# Nanobody design against a CoA-binding domain-containing protein

The target is a CoA-binding domain-containing protein from an unclassified Marinobacterium.

Target sequence: MLDKILNAFRNSKWRGSSFIIVGIDFVEHQLAQALLERGGKIIAFIDDEPWSHKTEMLGAPLRYPSEIEALAQRHDVQAVVTFNQRAELLPDECIQQLSSMNIPTVQMDPNLSLEEQLNTISSTLASYEQK

Starting nanobody, numbered sequentially along the chain: QVQLVESGGGLVQAGGSLRLSCAASGRTSGIFAMAWFRQAPGKEREFVAAVIKYAEPAYADSVKGRFTISRDNAKNTVFLQMNSLKPEDTAVYYCAARVRITSGNDYTYELYWGQGTQVTVSS

Folding the sequences together gives this model.
């Protein structure tokens, strides 16, 4: 009973928050699943292979790196998350454009625990709301 | 360091079926995705179908509903079930594998190709 009540609070923590995640490997899938379980939304996963854009992961489409800015502009995206191993898919030019739209980019250390990753996102979003 | 061998091609009448296989060998532990491409004479190689480790299977629009890609339990062999074949499906079919290559704390993907298997659909 208590565990179900605590899970209900946990499941609404990210309600209204939408993300773009760069990469389609294990760490990206794991973080995305955690965000979805907590009420968040994934707008897209980013991958550079041409065939990737013809499918989806966890109910979200796979899109090219060149689509990131348009997706962020078209949707109410709170953050773009990239793990250090995939940072090359998110060039500095794109990061600066996202920053001009008040959308932070989070460079995630894949060695952080899932809870630490979620806390990093929370801290980044809180910092951005204060400007 | 990954070798891909296609099999199952041949001659078939329009409306018929074929099942292609692609067996991977060598350093297969890093295989992240396996795919089928095809190339008809005088045309560029085009994507057909793929299985990707954490995503749903992908299909080209021209084969959706007719072709099914699958993998066996070993995950080093993929199959392409081709139903309702048309003369336009005539091509050399190539297997490809996207392999994760690790170096220190980083990784990249490399693409490997098979030699191809001929599929001919007669009207």
């Amino acid at each position: 009973m208590l565990d179900k009540i605590l899970n209900a609070f946990r499941n609404s923590k990210w309600r209204g928050s939408s993300f773009i995640i760069v990469g389609i490997d294990f760490v990206e899938h794991q973080l995305a699943q955690a965000l979805l379980e907590r009420g968040g939304k994934i707008i897209a996963f980013i991958d550079d292979e041409p065939w990737s854009h013809k499918t989806e992961m966890l109910g979200a489409p796979l899109r090219y790196p060149s689509e990131i800015e348009a997706l962020a502009q078209r949707h109410d995206v709170q953050a773009v998350v990239t793990f250090n191993q995939r940072a090359e898919l998110l060039p500095d030019e794109c990061i600066q454009q996202l920053s001009s739209m008040n959308i932070p980019t989070v460079q995630m250390d894949p060695n952080l625990s899932l809870e630490e990753q979620l806390n990093t996102i929370s801290s980044t979003l809180a910092s951005y709301e204060q400007k | 360091q990954v070798q891909l061998v296609e099999s199952g091609g041949g001659l078939v009448q329009a409306g018929g079926s074929l099942r292609l296989s692609c067996a991977a060998s060598g350093r297969t532990s890093g295989i992240f995705a396996m795919a089928w491409f095809r190339q008809a004479p005088g045309k560029e190689r085009e994507f057909v179908a793929a299985v990707i480790k954490y995503a749903e299977p992908a299909y080209a629009d021209s084969v959706k509903g007719r072709f099914t890609i699958s993998r066996d339990n070993a995950k080093n062999t993929v199959f392409l079930q081709m139903n309702s074949l048309k003369p336009e499906d005539t091509a050399v079919y190539y297997c490809a594998a996207r392999v994760r290559i690790t170096s220190g704390n980083d990784y990249t993907y490399e693409l490997y190709w098979g030699q191809g298997t001929q599929v001919t659909v007669s009207s």

All structures and binding effects described here come from computation, not from measurement.

## Trial 1: Y59N and R100H

Y59, in the binder's CDR2, only grazes target K54, while R100, in CDR3, forms a salt bridge with target D25. Together, Y59N and R100H are predicted to render the binder less potent than its parent, the best design so far, and are not retained.

N59 makes no lasting contact. H100 lies against D25 and hydrogen-bonds to it, but the salt bridge is gone, as are those between binder R98 and target D48 and the hydrogen bond from binder Y109 to D25. Replacing a cation with a mostly neutral histidine probably suits this acidic surface poorly, although the two substitutions cannot be separated.

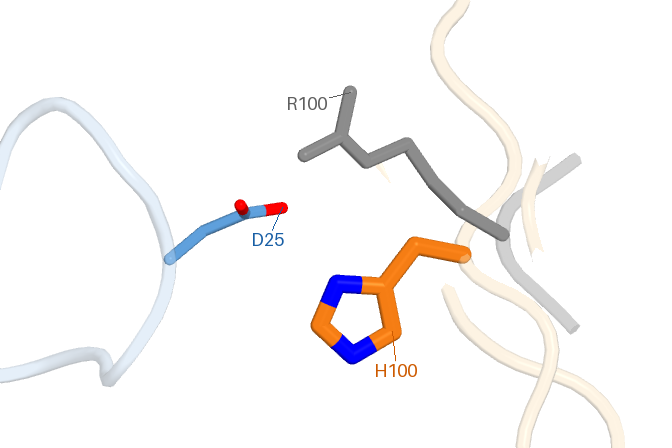
R100H beside target D25, with the old side chain in gray, the new one in orange and target residues in blue. Here and below, any dashes link polar atoms that lie close in one sampled model; a bond that most other predictions lack is treated as absent in the text.

## Trial 2: A58R

A58, in CDR2, rests against target K54 and T55. With A58R, the binder is expected to bind far less tightly, and the parent stands.

The variant cannot be placed on the target with confidence. Arginine may be too long for the space that alanine fills, and it would bring a positive charge close to K54.

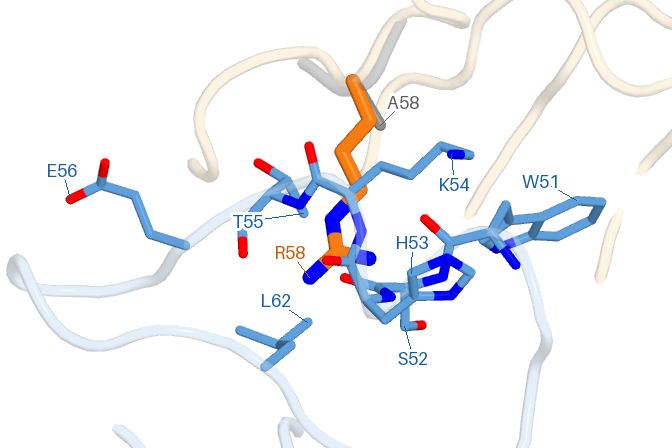
A58R laid onto the parent's pose, near target W51, K54 and T55.

## Trial 3: E56S

Binder E56, in CDR2, hydrogen-bonds through its backbone to target T55 and to the backbone of the target's own E56. In the E56S variant, the predicted bond with the target is about as strong as in the parent, which is kept.

Serine preserves these hydrogen bonds, and a salt bridge appears between binder D61 and target K54 without evident benefit. Because the pairing uses the main chain, it can plausibly survive a change of side chain.

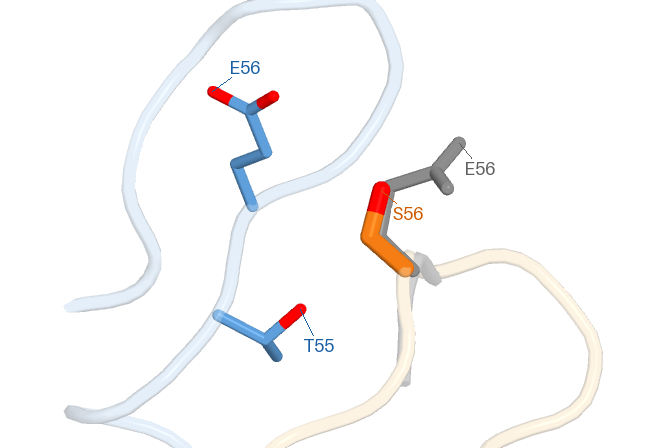
E56S in the binder, opposite target T55 and E56.

## Trial 4: A35Y

Binder A35 lies against the indole ring of target W51. The A35Y substitution renders the binder neither more nor less potent in the prediction, and is set aside.

The tyrosine loses the contact with W51 and merely brushes target E49. The larger ring seems to be accommodated without finding a useful partner.

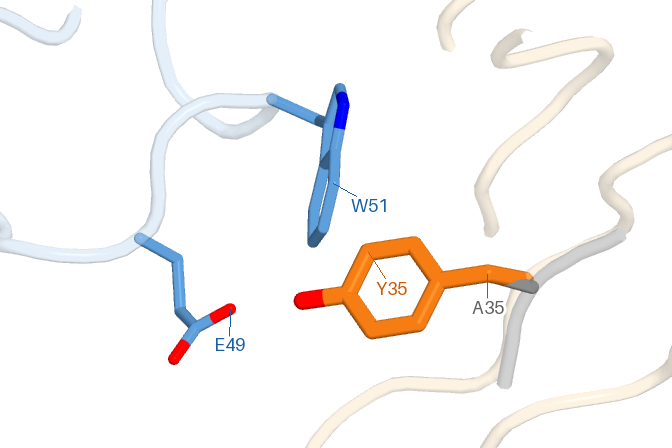
A35Y with target E49 and W51.

## Trial 5: F32L

F32, in CDR1, sits against target I24 and D25. With F32L, the binder is expected to bind more tightly, and this variant becomes the parent.

Leucine touches the same residues. Nearby, target M57 exchanges its contact with binder Y54 for one with binder A55. A smaller, more flexible hydrophobic side chain may fit better beside I24 and let CDR2 settle differently.

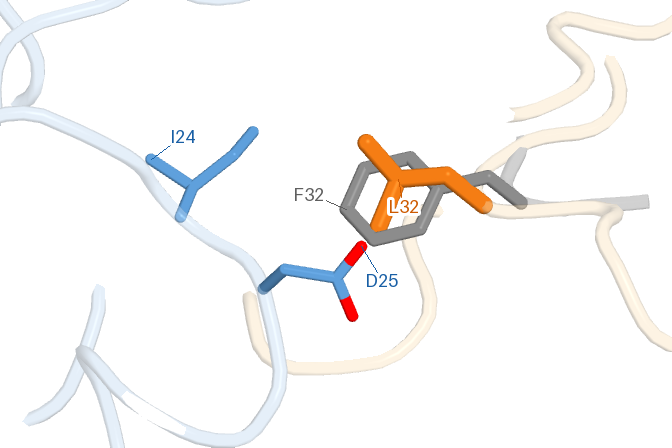
F32L against target I24 and D25.

## Trial 6: L32F and K53L

L32F restores phenylalanine beside target I24 and D25, while K53L replaces a CDR2 lysine that has no persistent contact with the target. In this variant, the computed bond with the target is weaker than in the parent, so neither substitution is kept.

F32 meets I24 and D25 as before, L53 finds no partner, and binder A55 loses target M57. Undoing the previous gain could account for the result, leaving the effect of K53L uncertain.

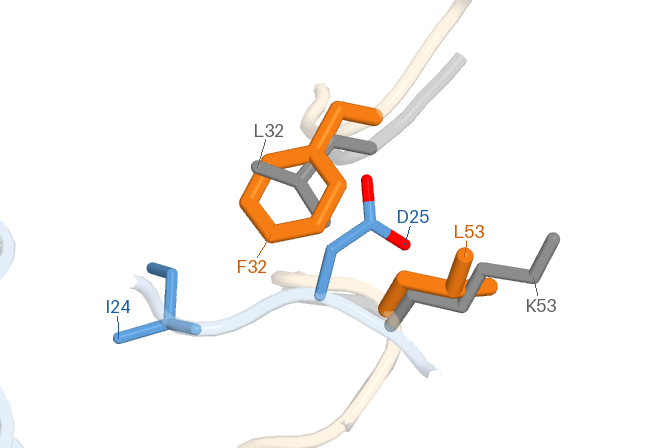
L32F and K53L, shown with target I24 and D25.

## Trial 7: Y54L

The ring of Y54, in CDR2, lies against target D25, F26 and H29. Y54L is predicted to render the binder far less potent, and the parent is unchanged.

Leucine still reaches F26 and H29 but no longer D25, and a contact gained between binder A35 and target W51 does not compensate. Hydrophobicity alone appears insufficient here. A broad, flat ring probably covers this partly aromatic patch better than a branched chain does.

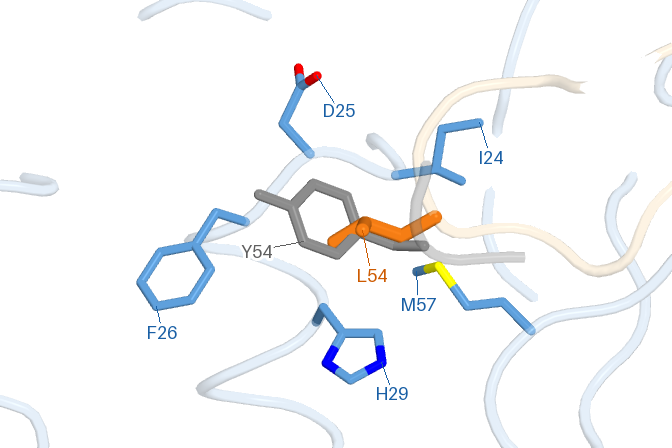
Y54L among target I24, D25, F26, H29 and M57.

## Trial 8: L32A and Y109L

Binder L32 contacts target I24 and D25, and Y109, in CDR3, hydrogen-bonds to D25 and leans on target R86. With L32A and Y109L, the binder is expected to bind far less tightly, and both are discarded.

No reliable binding arrangement emerges. Alanine would cover less of I24, and leucine has no hydroxyl to offer D25. Both substitutions thus strip support from the same target loop, but their shares in the loss are unknown.

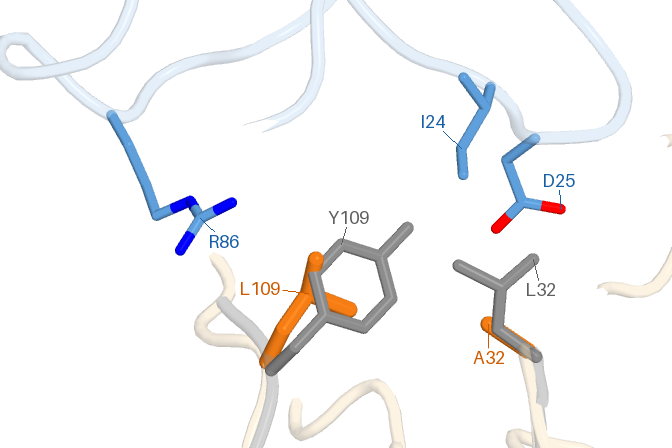
Y109L and L32A, shown with target I24, D25 and R86.

## Trial 9: A55R

A55, in CDR2, touches the side chain of target M57. In the A55R variant, the modelled bond with the target is far weaker than in the parent, which remains in place.

The prediction does not settle on a dependable complex. A long, charged side chain is probably a poor replacement for a methyl group held against methionine, particularly next to the backbone pairing at binder position 56.

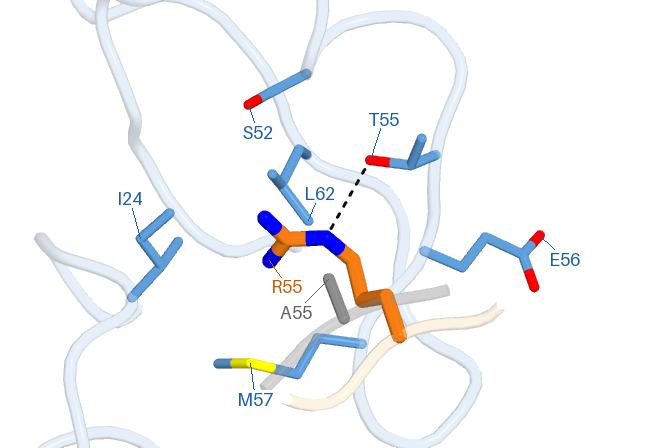
A55R near target I24, T55, E56, M57 and L62.

## Trial 10: Y54S and Y59M

Binder Y54 covers target D25, F26 and H29, whereas Y59 has only marginal contact with target K54. Y54S and Y59M together render the binder far less potent in the prediction, and neither is carried forward.

The variant's position on the target is too uncertain to assign contacts. Loss of the ring at position 54 is the likelier cause, since leucine alone was already costly there, but a contribution from Y59M cannot be excluded.

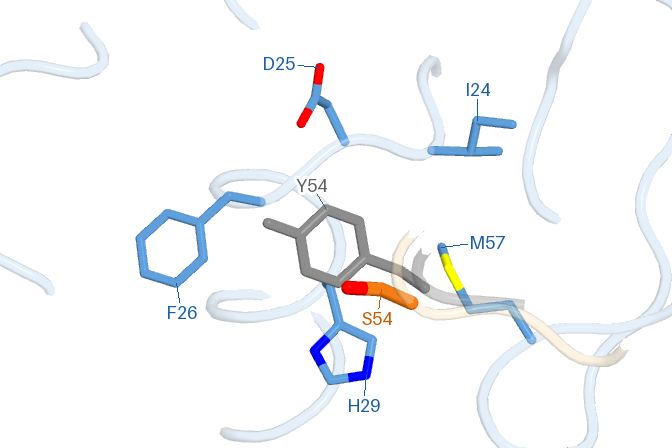
Y54S laid onto the parent's pose, beside target D25, F26 and H29.

## Trial 11: A55S

This trial returns to binder A55 and its contact with target M57. With A55S, the binder is expected to bind far less tightly, so alanine stays.

Again, no trustworthy complex is obtained. Serine is scarcely larger than alanine, so bulk alone cannot explain both results at this position. The site appears to require a side chain that is nonpolar as well as small, perhaps because a hydroxyl would be buried without a partner.

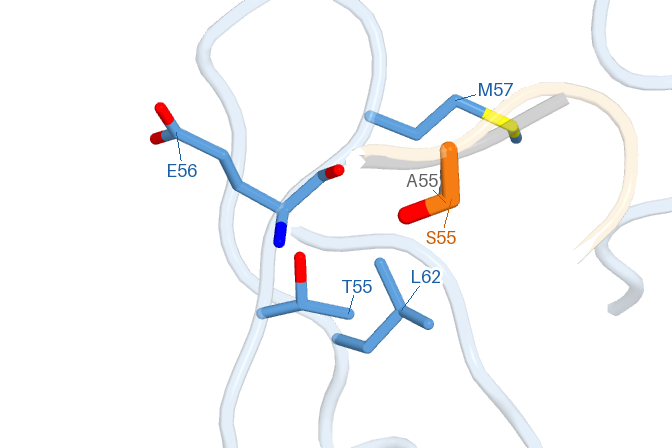
A55S laid onto the parent's pose, near target T55, E56, M57 and L62.

## Trial 12: A58P and Y59N

Binder A58 rests on target K54 and T55, and its neighbor Y59 skims K54. In the variant carrying A58P and Y59N, the predicted bond with the target is weaker than in the parent, and the pair is dropped.

Neither new residue holds a stable contact. Binder E56 loses its backbone hydrogen bond to T55, binder F47 leaves K54, and binder I52 shifts from target W51 to I24 and S52. Proline restricts the backbone and may disturb this stretch of CDR2, although Y59N could also contribute.

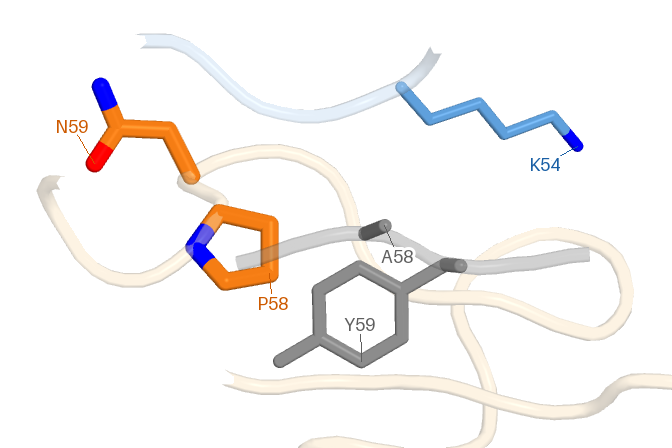
A58P and Y59N near target K54, with the parent laid onto the variant's pose.

## Trial 13: Y54F and E56N

Binder Y54 contacts target D25, F26 and H29, and binder E56 makes backbone hydrogen bonds with target T55 and E56. Y54F and E56N are predicted to render the binder more potent, and the variant, which retains L32, becomes the parent.

Both new residues preserve these contacts, while binder A58 loses target K54, so the contacts do not explain the gain. The tyrosine hydroxyl appears dispensable, and asparagine removes a negative charge near target E56. This trial alone cannot assign the credit.

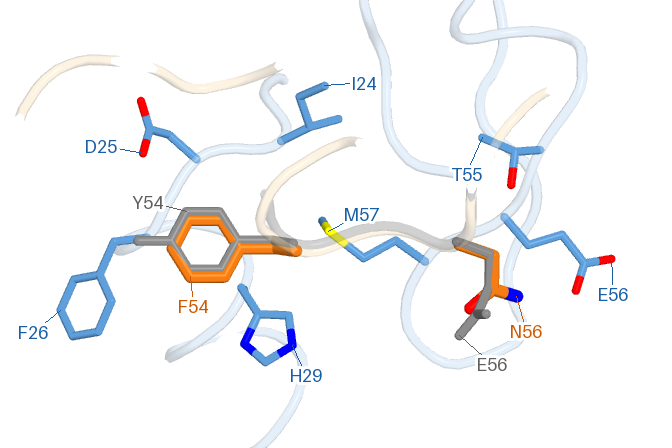
Y54F and E56N, shown with target D25, F26, H29, T55 and E56.

## Trial 14: N56E

Binder N56 pairs through its backbone with target T55 and E56, and N56E restores the original glutamate while leaving F54 in place. With this substitution, the binder is expected to bind less tightly, so asparagine is retained.

The hydrogen bonds persist, but the glutamate now also presses against target E56, where like charges may repel. The reversal shows that N56 contributes to the parent's predicted advantage. Charge is unlikely to be the whole reason, because neutral serine brought no gain in trial 3, albeit in an earlier parent.

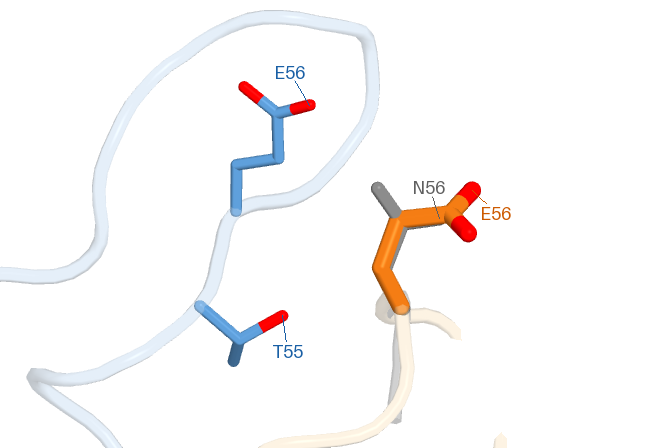
N56E in the binder, opposite target T55 and E56.

## Trial 15: Y107R and L111R

In the parent's CDR3, Y107 hydrogen-bonds to target E28 and lies against target N84, with which it also shares a backbone hydrogen bond. Binder L111 touches target W51. In the variant with Y107R and L111R, the computed bond with the target is stronger than in the parent, and both substitutions are adopted.

R107 forms a salt bridge with E28, and R111 forms one with target E49. Binder R98 also gains a bridge to E49, while binder F37 meets target P50 and A58 regains target K54. Pairing with acidic residues probably outweighs the contacts given up, though neither arginine is tested alone.

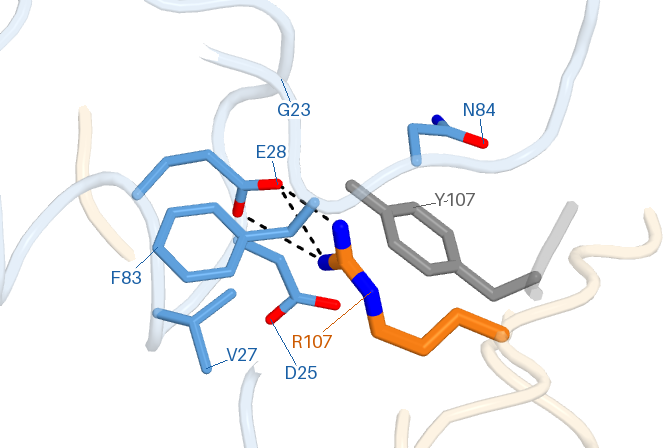
Y107R near target D25, V27, E28, F83 and N84.

## Trial 16: F54S and Y59N

Binder F54 lies across target D25, F26 and H29, and Y59 makes glancing contact with target K54. F54S and Y59N are predicted to render the binder far less potent, and the parent is kept.

No credible placement on the target is found. Y59N accompanied milder losses in trials 1 and 12, which points toward removal of the ring as the main cause without isolating it.

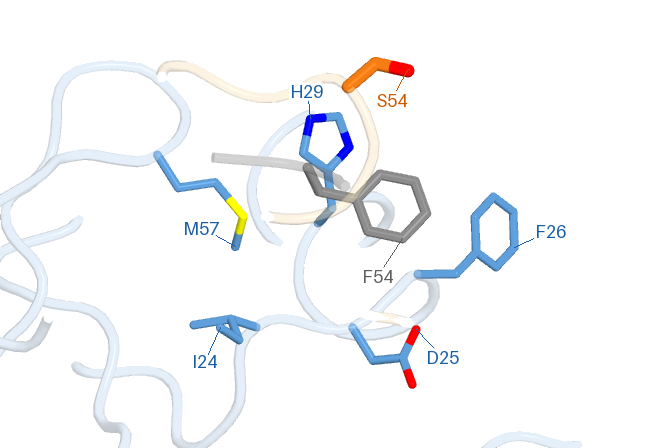
F54S laid onto the parent's pose, beside target D25, F26 and H29.

## The resulting design and the target's preferences

The best design is that of trial 15, which carries F32L, Y54F, E56N, Y107R and L111R. It is predicted to bind far more strongly than the starting nanobody, with a confidently modelled interface.

Final sequence: QVQLVESGGGLVQAGGSLRLSCAASGRTSGILAMAWFRQAPGKEREFVAAVIKFANPAYADSVKGRFTISRDNAKNTVFLQMNSLKPEDTAVYYCAARVRITSGNDRTYERYWGQGTQVTVSS

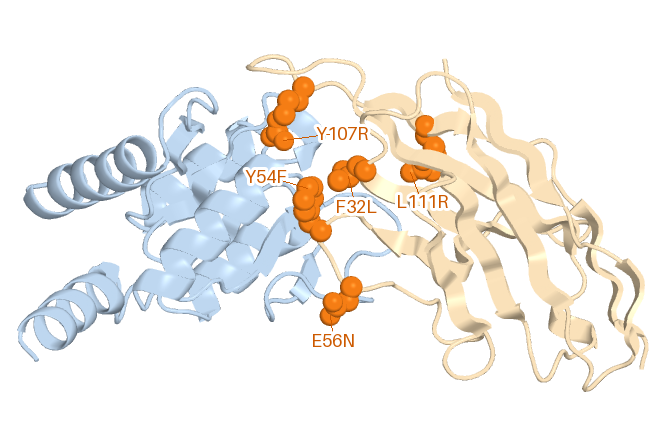
The whole final complex, with the target in pale blue, the binder in pale orange and the side chains that differ from the start as orange spheres.

The predictions favor close nonpolar contact from CDR1 and CDR2. Binder position 54 does best with an aromatic ring against target D25, F26 and H29, and position 32 prefers leucine to phenylalanine beside target I24. Alanine suits position 55, against target M57, and position 58, against target W51, K54 and T55. W51 is also enclosed by binder A33, A35, F47, A50, I52 and R98. At position 56, asparagine is favored over glutamate, with the backbone bonded to target T55 and E56.

From CDR3, the predictions favor cations and hydrogen-bond donors facing the target's acidic residues. Binder R98 pairs with D47 and E49, R100 and Y109 with D25, R107 with E28, and R111 with E49, although the evidence here comes from contacts and paired substitutions. Positive charge appears useful only where it has room and an acidic partner. The changes to avoid are arginine at 55 or 58, even a small polar residue at 55, loss of the ring at 54 and, less certainly, proline at 58 or removal of the groups that engage target D25.